Engineer: The surface this nanobody covers, on a DUF2634 domain-containing protein from Exiguobacterium, is mostly strands and loops, with many acidic side chains among hydrophobic ones.

The target is: MTYELLTATHDLKAGDRISLKVEANGEQRDGFITEFEDAGFWIRFDDDIENEDFIDYRDNLLVALISRPIDVATTYPELAPYERLTKELQYRVYQGFTVESVEASADQIDVHIKLIEDGQTYTQTIRSSFDQDTEHVRYI

The starting nanobody is: QLQLVESGGGLVQAGGSLRLSCTASGSYYRIGWFRQGPGKEREFVAYIYADDGSTYYADSVKGRFTISRDNAKNTLYLQMNSLKSEDTAVYYCAATGDGPLAPTVWGKGTRVTVSS

Modelled complex:
């Protein structure tokens, strides 16, 4: 991972998983960004997930991007008819799930997602289908 | 075990003034004010660094609010002038103890209501 000086012009987005350091050979603290403000951003650290902390651009921290949640609507244009699935999947990606596969059939679409946490792998499948004009989303 | 206690909130007319106080029970790296309006996300207002006294303000409060402190009393102040209805919020004192990556310590908040 390459650490850079954190500035307000950094290309970071809500949901990004980042690593922060006070100095180059110091200990790192990792988490994901929840919300931006002009002076900095809010983060939930992996070691204190119940709380939000504020990171100020003036603190001269070093930052590395660990991973970026994909923009589901842009990355999977085939999901355009499935508005509820798209929103639900975006929330899961924001929480750290990765998309393993997207499988379309005649009347439904399945999205297989995965989360790795504490050495364990959690998988889910989100299925979307239409009943007339109503989209139904369920986990299987 | 840093603790923060705010005071000074209340009801004030638009265009009026109010001063908030926050007493800290220990040392900190940075201390300041955040606020949360009704139905809104929490936002930065102002803070001050312990080491050099440098200050920062959100654009929405620049020229109207002044952050300051009395080191002998370990007390932080927020002087709020020219108050607007959009300044209505719960104001939180917040500090980081052992440096910029230490967990943020939050006060319980003090309510400010600006009536028109």
């Amino acid at each position: 991972m390459t650490y850079e000086l954190l500035t307000a012009t950094h290309d970071l987005k809500a949901g990004d998983r980042i690593s922060l350091k006070v100095e180059a050979n110091g200990e790192q603290r990792d988490g994901f960004i929840t919300e931006f403000e002009d002076a900095g951003f809010w983060i939930r650290f992996d070691d204190d997930i119940e709380n939000e902390d504020f990171i100020d651009y003036r603190d001269n921290l070093l930052v590395a991007l660990i991973s970026r949640p994909i923009d589901v609507a842009t990355t999977y244009p085939e999901l355009a008819p499935y508005e509820r699935l798209t929103k639900e999947l975006q929330y899961r990606v924001y929480q750290g799930f990765t998309v393993e596969s997207v499988e379309a059939s005649a009347d439904q679409i399945d999205v297989h997602i995965k989360l790795i946490e504490d050495g364990q792998t959690y998988t889910q499948t989100i299925r979307s289908s239409f009943d007339q004009d109503t989209e139904h989303v369920r986990y299987i | 075990q840093l603790q923060l206690v705010e005071s000074g909130g209340g009801l004030v007319q638009a265009g009026g003034s109010l001063r908030l106080s926050c007493t800290a029970s220990g040392s900190y790296y940075r201390i300041g004010w955040f606020r949360q309006g009704p139905g809104k996300e929490r936002e930065f207002v102002a803070y001050i660094y312990a080491d050099d006294g440098s200050t920062y303000y959100a654009d929405s409060v620049k020229g109207r609010f002044t952050i300051s402190r009395d080191n002998a009393k370990n007390t932080l102040y927020l002087q709020m002038n020219s108050l607007k209805s959009e300044d209505t919020a719960v104001y939180y004192c917040a500090a980081t103890g052992d440096g910029p990556l230490a967990p943020t310590v939050w006060g319980k908040g003090t309510r400010v209501t600006v009536s028109s």

Analyst: Every structure and outcome here is a computational prediction, and none comes from an assay. Numbering is sequential along each chain, not by an antibody scheme. Each variant alters the template, the best binder so far.

Engineer: Would arginine in place of Pro103, with tyrosine in place of Thr104, be a step backward?

Analyst: No, a predicted step forward, and this becomes the template. Proline only grazes the target, whereas arginine forms a salt bridge with target Asp48. Tyrosine trades hydrogen bonds to target Asp53 for packing there and on Phe54. Either swap could be responsible.

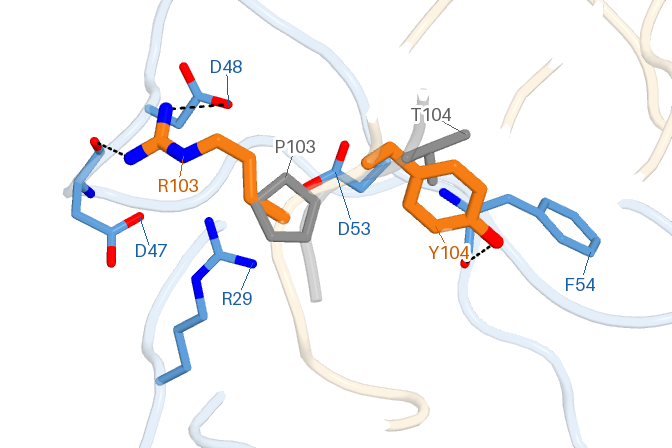
Arginine in place of Pro103 and tyrosine in place of Thr104 near target Asp48, Asp53 and Phe54, with old side chains gray, new ones orange and target residues blue. Only one of the repeated predictions is pictured each time, with dashes for its possible hydrogen bonds; a bond that most other predictions lack is treated as absent in the text.

Engineer: What consequence does threonine in place of Tyr47, with glutamine in place of Pro100, have?

Analyst: Predicted binding becomes weaker. In the template, Tyr47 hydrogen-bonds to target Asp56 and Arg58, and Pro100 rests against target Val22, Asp59 and Leu61. The variant cannot be placed reliably, so its contacts are unknown.

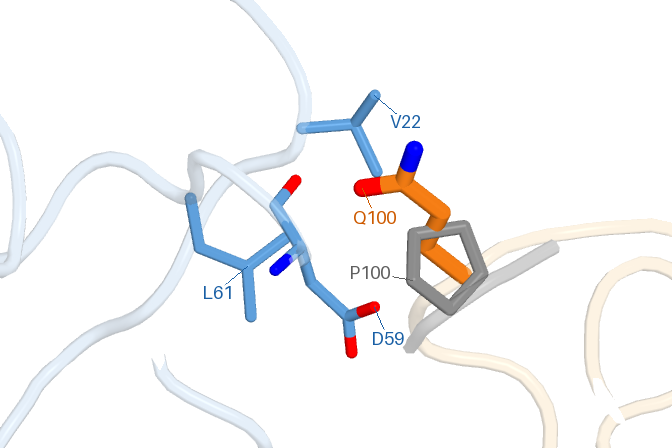
Glutamine in place of Pro100, near target Val22, Asp59 and Leu61.

Engineer: Does asparagine in place of Tyr47, with lysine in place of Thr96, reduce binding?

Analyst: No, it increases modelled binding, and both swaps carry forward. Asparagine keeps a hydrogen bond to target Asp56, while lysine forms a salt bridge with target Asp53 where threonine has no lasting contact. That charge pairing plausibly helps.

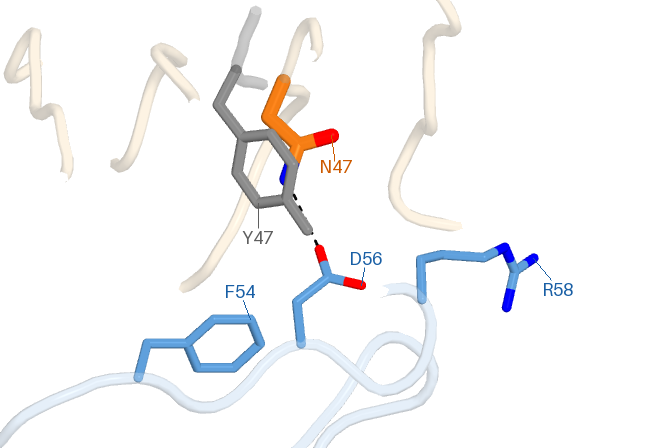
Asparagine in place of Tyr47, near target Asp56 and Arg58.

Engineer: Would leucine in place of Tyr29, with serine in place of Asn47, be a setback?

Analyst: Yes, predicted binding worsens sharply. Neither new side chain engages the target, so their hydrogen bonds to its Asp59 and Asp56 disappear. The binder's Lys96 also loses its salt bridge.

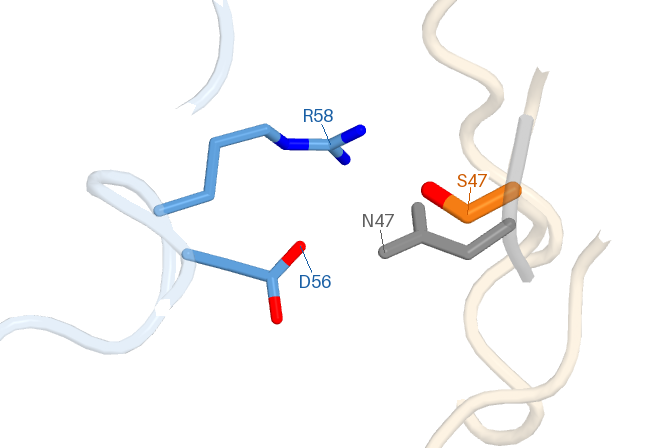
Serine in place of Asn47, near target Asp56 and Arg58.

Engineer: What does threonine in place of Tyr104 do to binding?

Analyst: Computed binding becomes stronger, and this reversion joins the template. Threonine gives up tyrosine's packing but hydrogen-bonds to target Asp53 through both backbone and side chain. The binder's Arg30 also regains a bond to the backbone of target Phe54. A small polar residue seems to suit this strand.

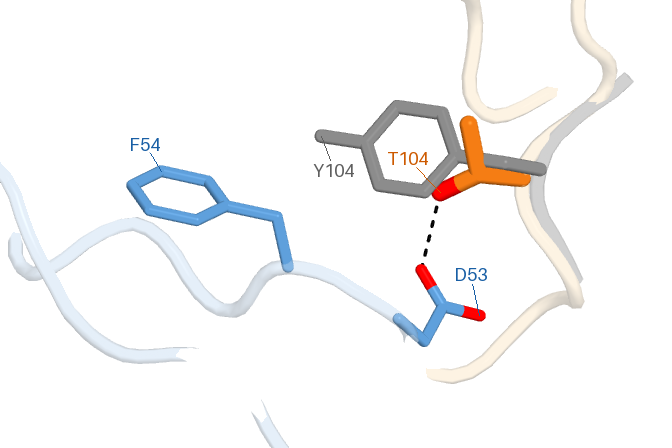
Threonine in place of Tyr104, near target Asp53 and Phe54.

Engineer: Does tyrosine in place of Lys96 reduce binding?

Analyst: Yes, it greatly reduces predicted binding. Tyrosine hydrogen-bonds to the backbone of target Phe54, but the salt bridge to target Asp53 is gone. This lone swap suggests that the positive charge matters.

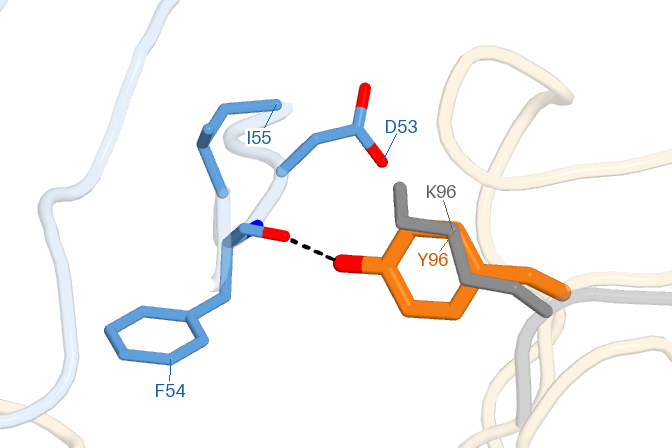
Tyrosine in place of Lys96, near target Asp53 and Phe54.

Engineer: Would lysine in place of Tyr49, with aspartate in place of Thr55, be a step backward?

Analyst: No, the prediction is more like standing still, so the template stays. Lysine loses tyrosine's hydrogen bonds to target Asp56 and Asp59, which appear dispensable. Binder position 55 has no stable contact either way.

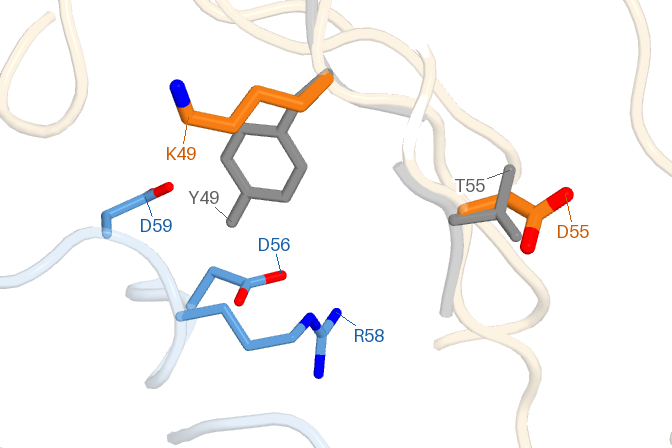
Lysine in place of Tyr49 and aspartate in place of Thr55, with target Asp56, Arg58 and Asp59.

Engineer: What follows from asparagine in place of Ser54, with proline in place of Arg103?

Analyst: Expected binding is essentially unchanged. Binder position 54 stays uninvolved, and proline loses the salt bridge to target Asp48, suggesting that this bridge adds little to the present template.

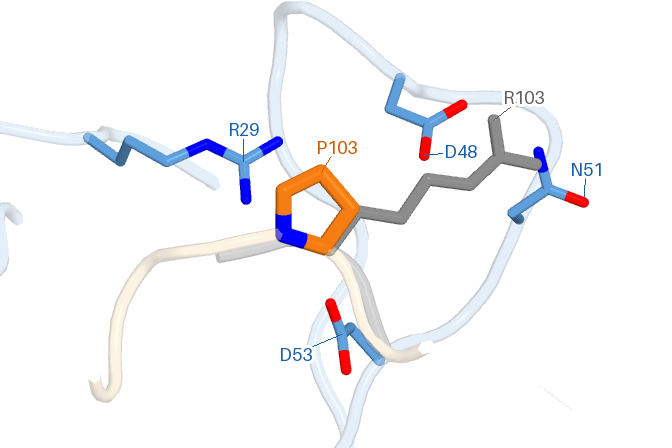
Proline in place of Arg103, near target Arg29, Asp48 and Asp53.

Engineer: Does aspartate in place of Arg30, with tryptophan in place of Leu101, reduce binding?

Analyst: Yes, modelled binding falls steeply. In the template, Arg30 pairs with target Asp59, and Leu101 nestles against target Leu20, Lys21, Val22 and Leu61. Charge repulsion and crowding are plausible causes, but the variant has no trustworthy bound structure to show either.

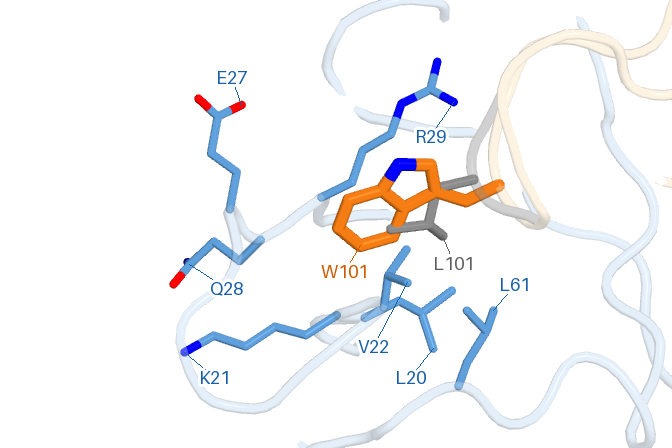
Tryptophan in place of Leu101, near target Leu20, Val22 and Leu61.

Engineer: Would tyrosine in place of Leu101, with asparagine in place of Thr104, set the binder back?

Analyst: Yes, predicted binding worsens. Tyrosine leaves leucine's hydrophobic patch for target Glu27 and Arg29. Asparagine keeps the hydrogen bonds to target Asp53, but the binder's Lys96 loses its salt bridge. Either loss could contribute.

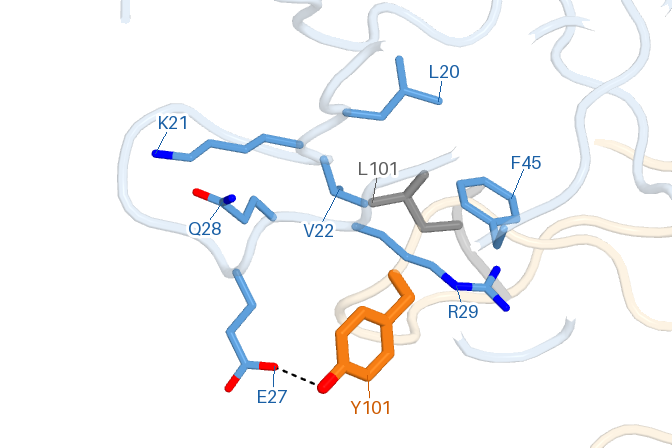
Tyrosine in place of Leu101, near target Leu20, Glu27 and Arg29.

Engineer: What consequence does tyrosine in place of both Arg30 and Ser54 have?

Analyst: Computed binding becomes much weaker. The binder's Tyr30 only skims the surface, losing arginine's salt bridge to target Asp59 and its bond to the backbone of target Phe54. The other tyrosine, like the serine it replaces, finds no steady partner.

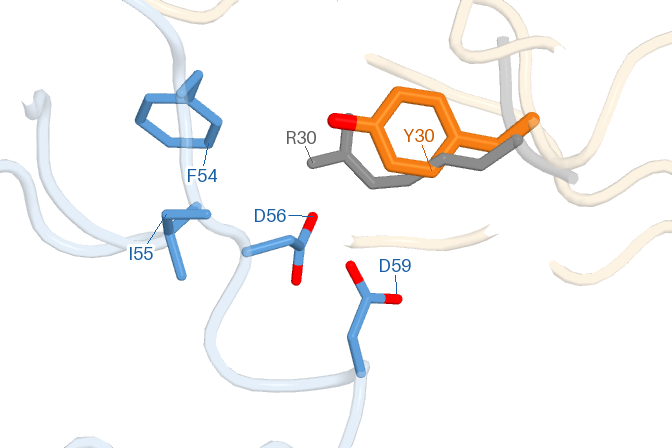
Tyrosine in place of Arg30, near target Phe54, Asp56 and Asp59.

Engineer: Does arginine in place of Tyr49, with proline in place of Arg103, reduce binding?

Analyst: No, predicted binding holds. The hydrogen bonds from binder position 49 to target Asp56 and Asp59 go, as does the bridge to target Asp48, again at little apparent cost.

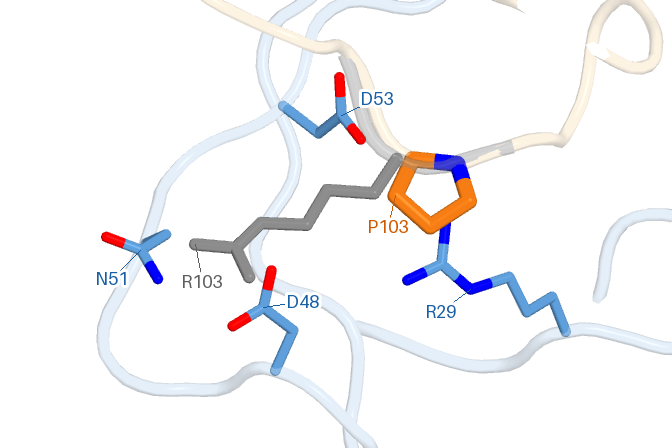
Proline in place of Arg103, near target Arg29, Asp48 and Asp53.

Engineer: Would aspartate in place of Tyr29, with asparagine in place of Arg103, be a step backward?

Analyst: No, modelled binding stays about level. Aspartate drops tyrosine's bond to the backbone of target Asp59, while asparagine exchanges the salt bridge for hydrogen bonds to target Arg29 and Asp48. Neither swap is kept.

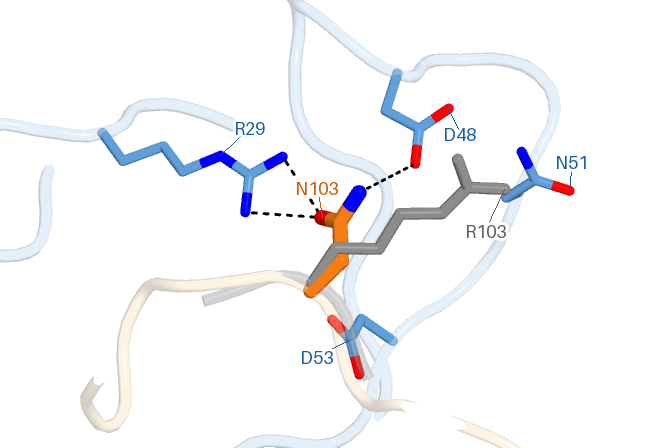
Asparagine in place of Arg103, near target Arg29 and Asp48.

Engineer: What happens with valine in place of Arg30 and serine in place of Lys96?

Analyst: Predicted binding becomes far weaker. Neither short, neutral side chain holds on to the target, and losing both salt bridges, to its Asp59 and Asp53, is the likely reason.

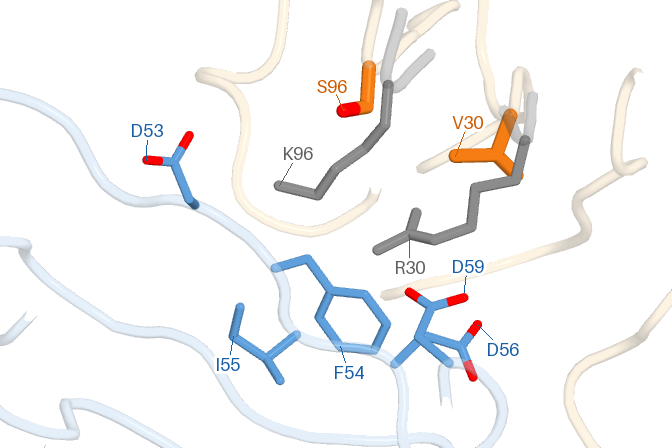
Valine in place of Arg30 and serine in place of Lys96, near target Asp53 and Asp59.

Engineer: Does tyrosine in place of Arg30, with arginine in place of Tyr56, reduce binding?

Analyst: Yes, it reduces computed binding. The bridge to target Asp59 is lost again. The new arginine lies against target Arg58, as the template's tyrosine does, but brings two positive charges together.

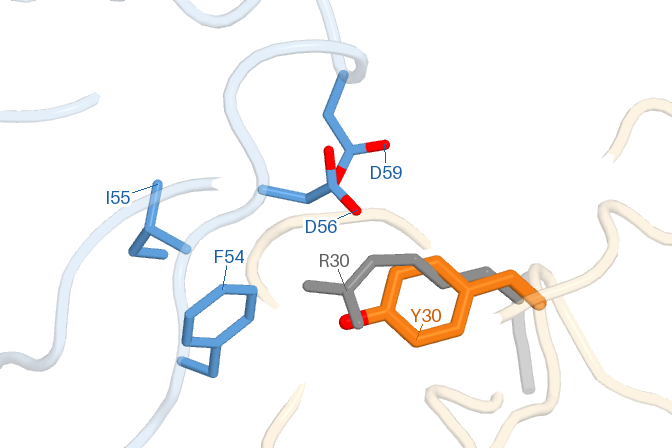
Tyrosine in place of Arg30, near target Phe54, Asp56 and Asp59.

Engineer: Would tyrosine in place of Arg30 alone be a step backward?

Analyst: Yes, predicted binding worsens. With the swap isolated, arginine's links to target Asp59 and Phe54 look important in themselves. The contacts don't clearly explain the larger drop when tyrosine also replaces the binder's Ser54.

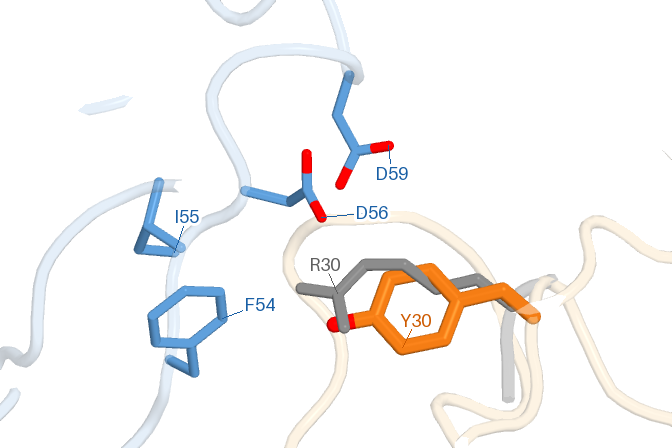
Tyrosine in place of Arg30, near target Phe54, Asp56 and Asp59.

Engineer: What consequence does leucine in place of Pro100 have?

Analyst: Practically none for expected binding, so the template stays. Leucine still touches target Asp59 but not Val22 or Leu61, suggesting that proline's wider packing is not essential.

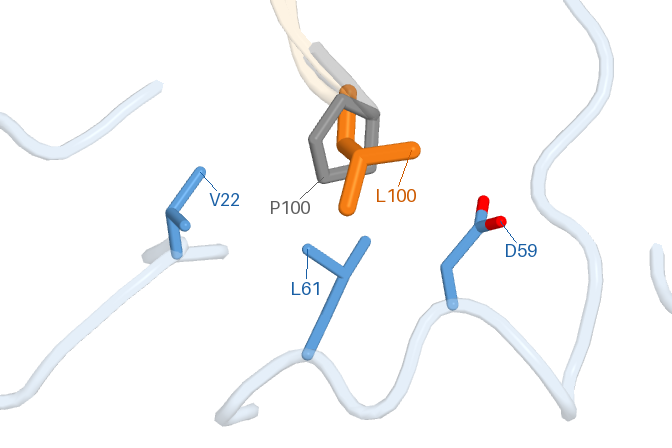
Leucine in place of Pro100, near target Val22, Asp59 and Leu61.

Engineer: Which design comes out best overall?

Analyst: The one with asparagine in place of Tyr47, lysine in place of Thr96 and arginine in place of Pro103. It is predicted to bind far better than the starting nanobody, with moderate confidence in the interface.

Its sequence is: QLQLVESGGGLVQAGGSLRLSCTASGSYYRIGWFRQGPGKEREFVANIYADDGSTYYADSVKGRFTISRDNAKNTLYLQMNSLKSEDTAVYYCAAKGDGPLARTVWGKGTRVTVSS

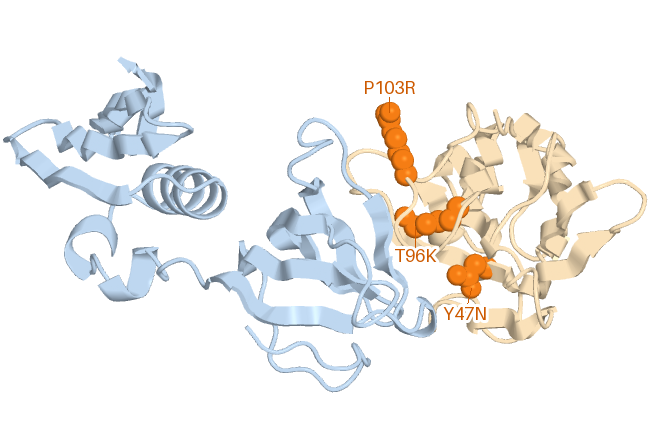
The final complex, with the target pale blue, the binder pale orange and side chains that differ from the start as orange spheres.

Engineer: So what does this target want from a binder?

Analyst: The predictions favor long, positive side chains at binder positions 30 and 96: arginine facing target Asp59 and lysine facing target Asp53. They prefer threonine to tyrosine at binder position 104. Leucine at 101 on the hydrophobic patch and asparagine at 47, bonded to target Asp56, also look useful, though that evidence comes from paired swaps. The binder's Phe34 and Trp106 cover target Trp42 but are untested.

Binder positions 49, 100 and 103 tolerate some change. The predictions argue against removing either key positive charge and, more tentatively, against large aromatics at 101 or serine or threonine at 47.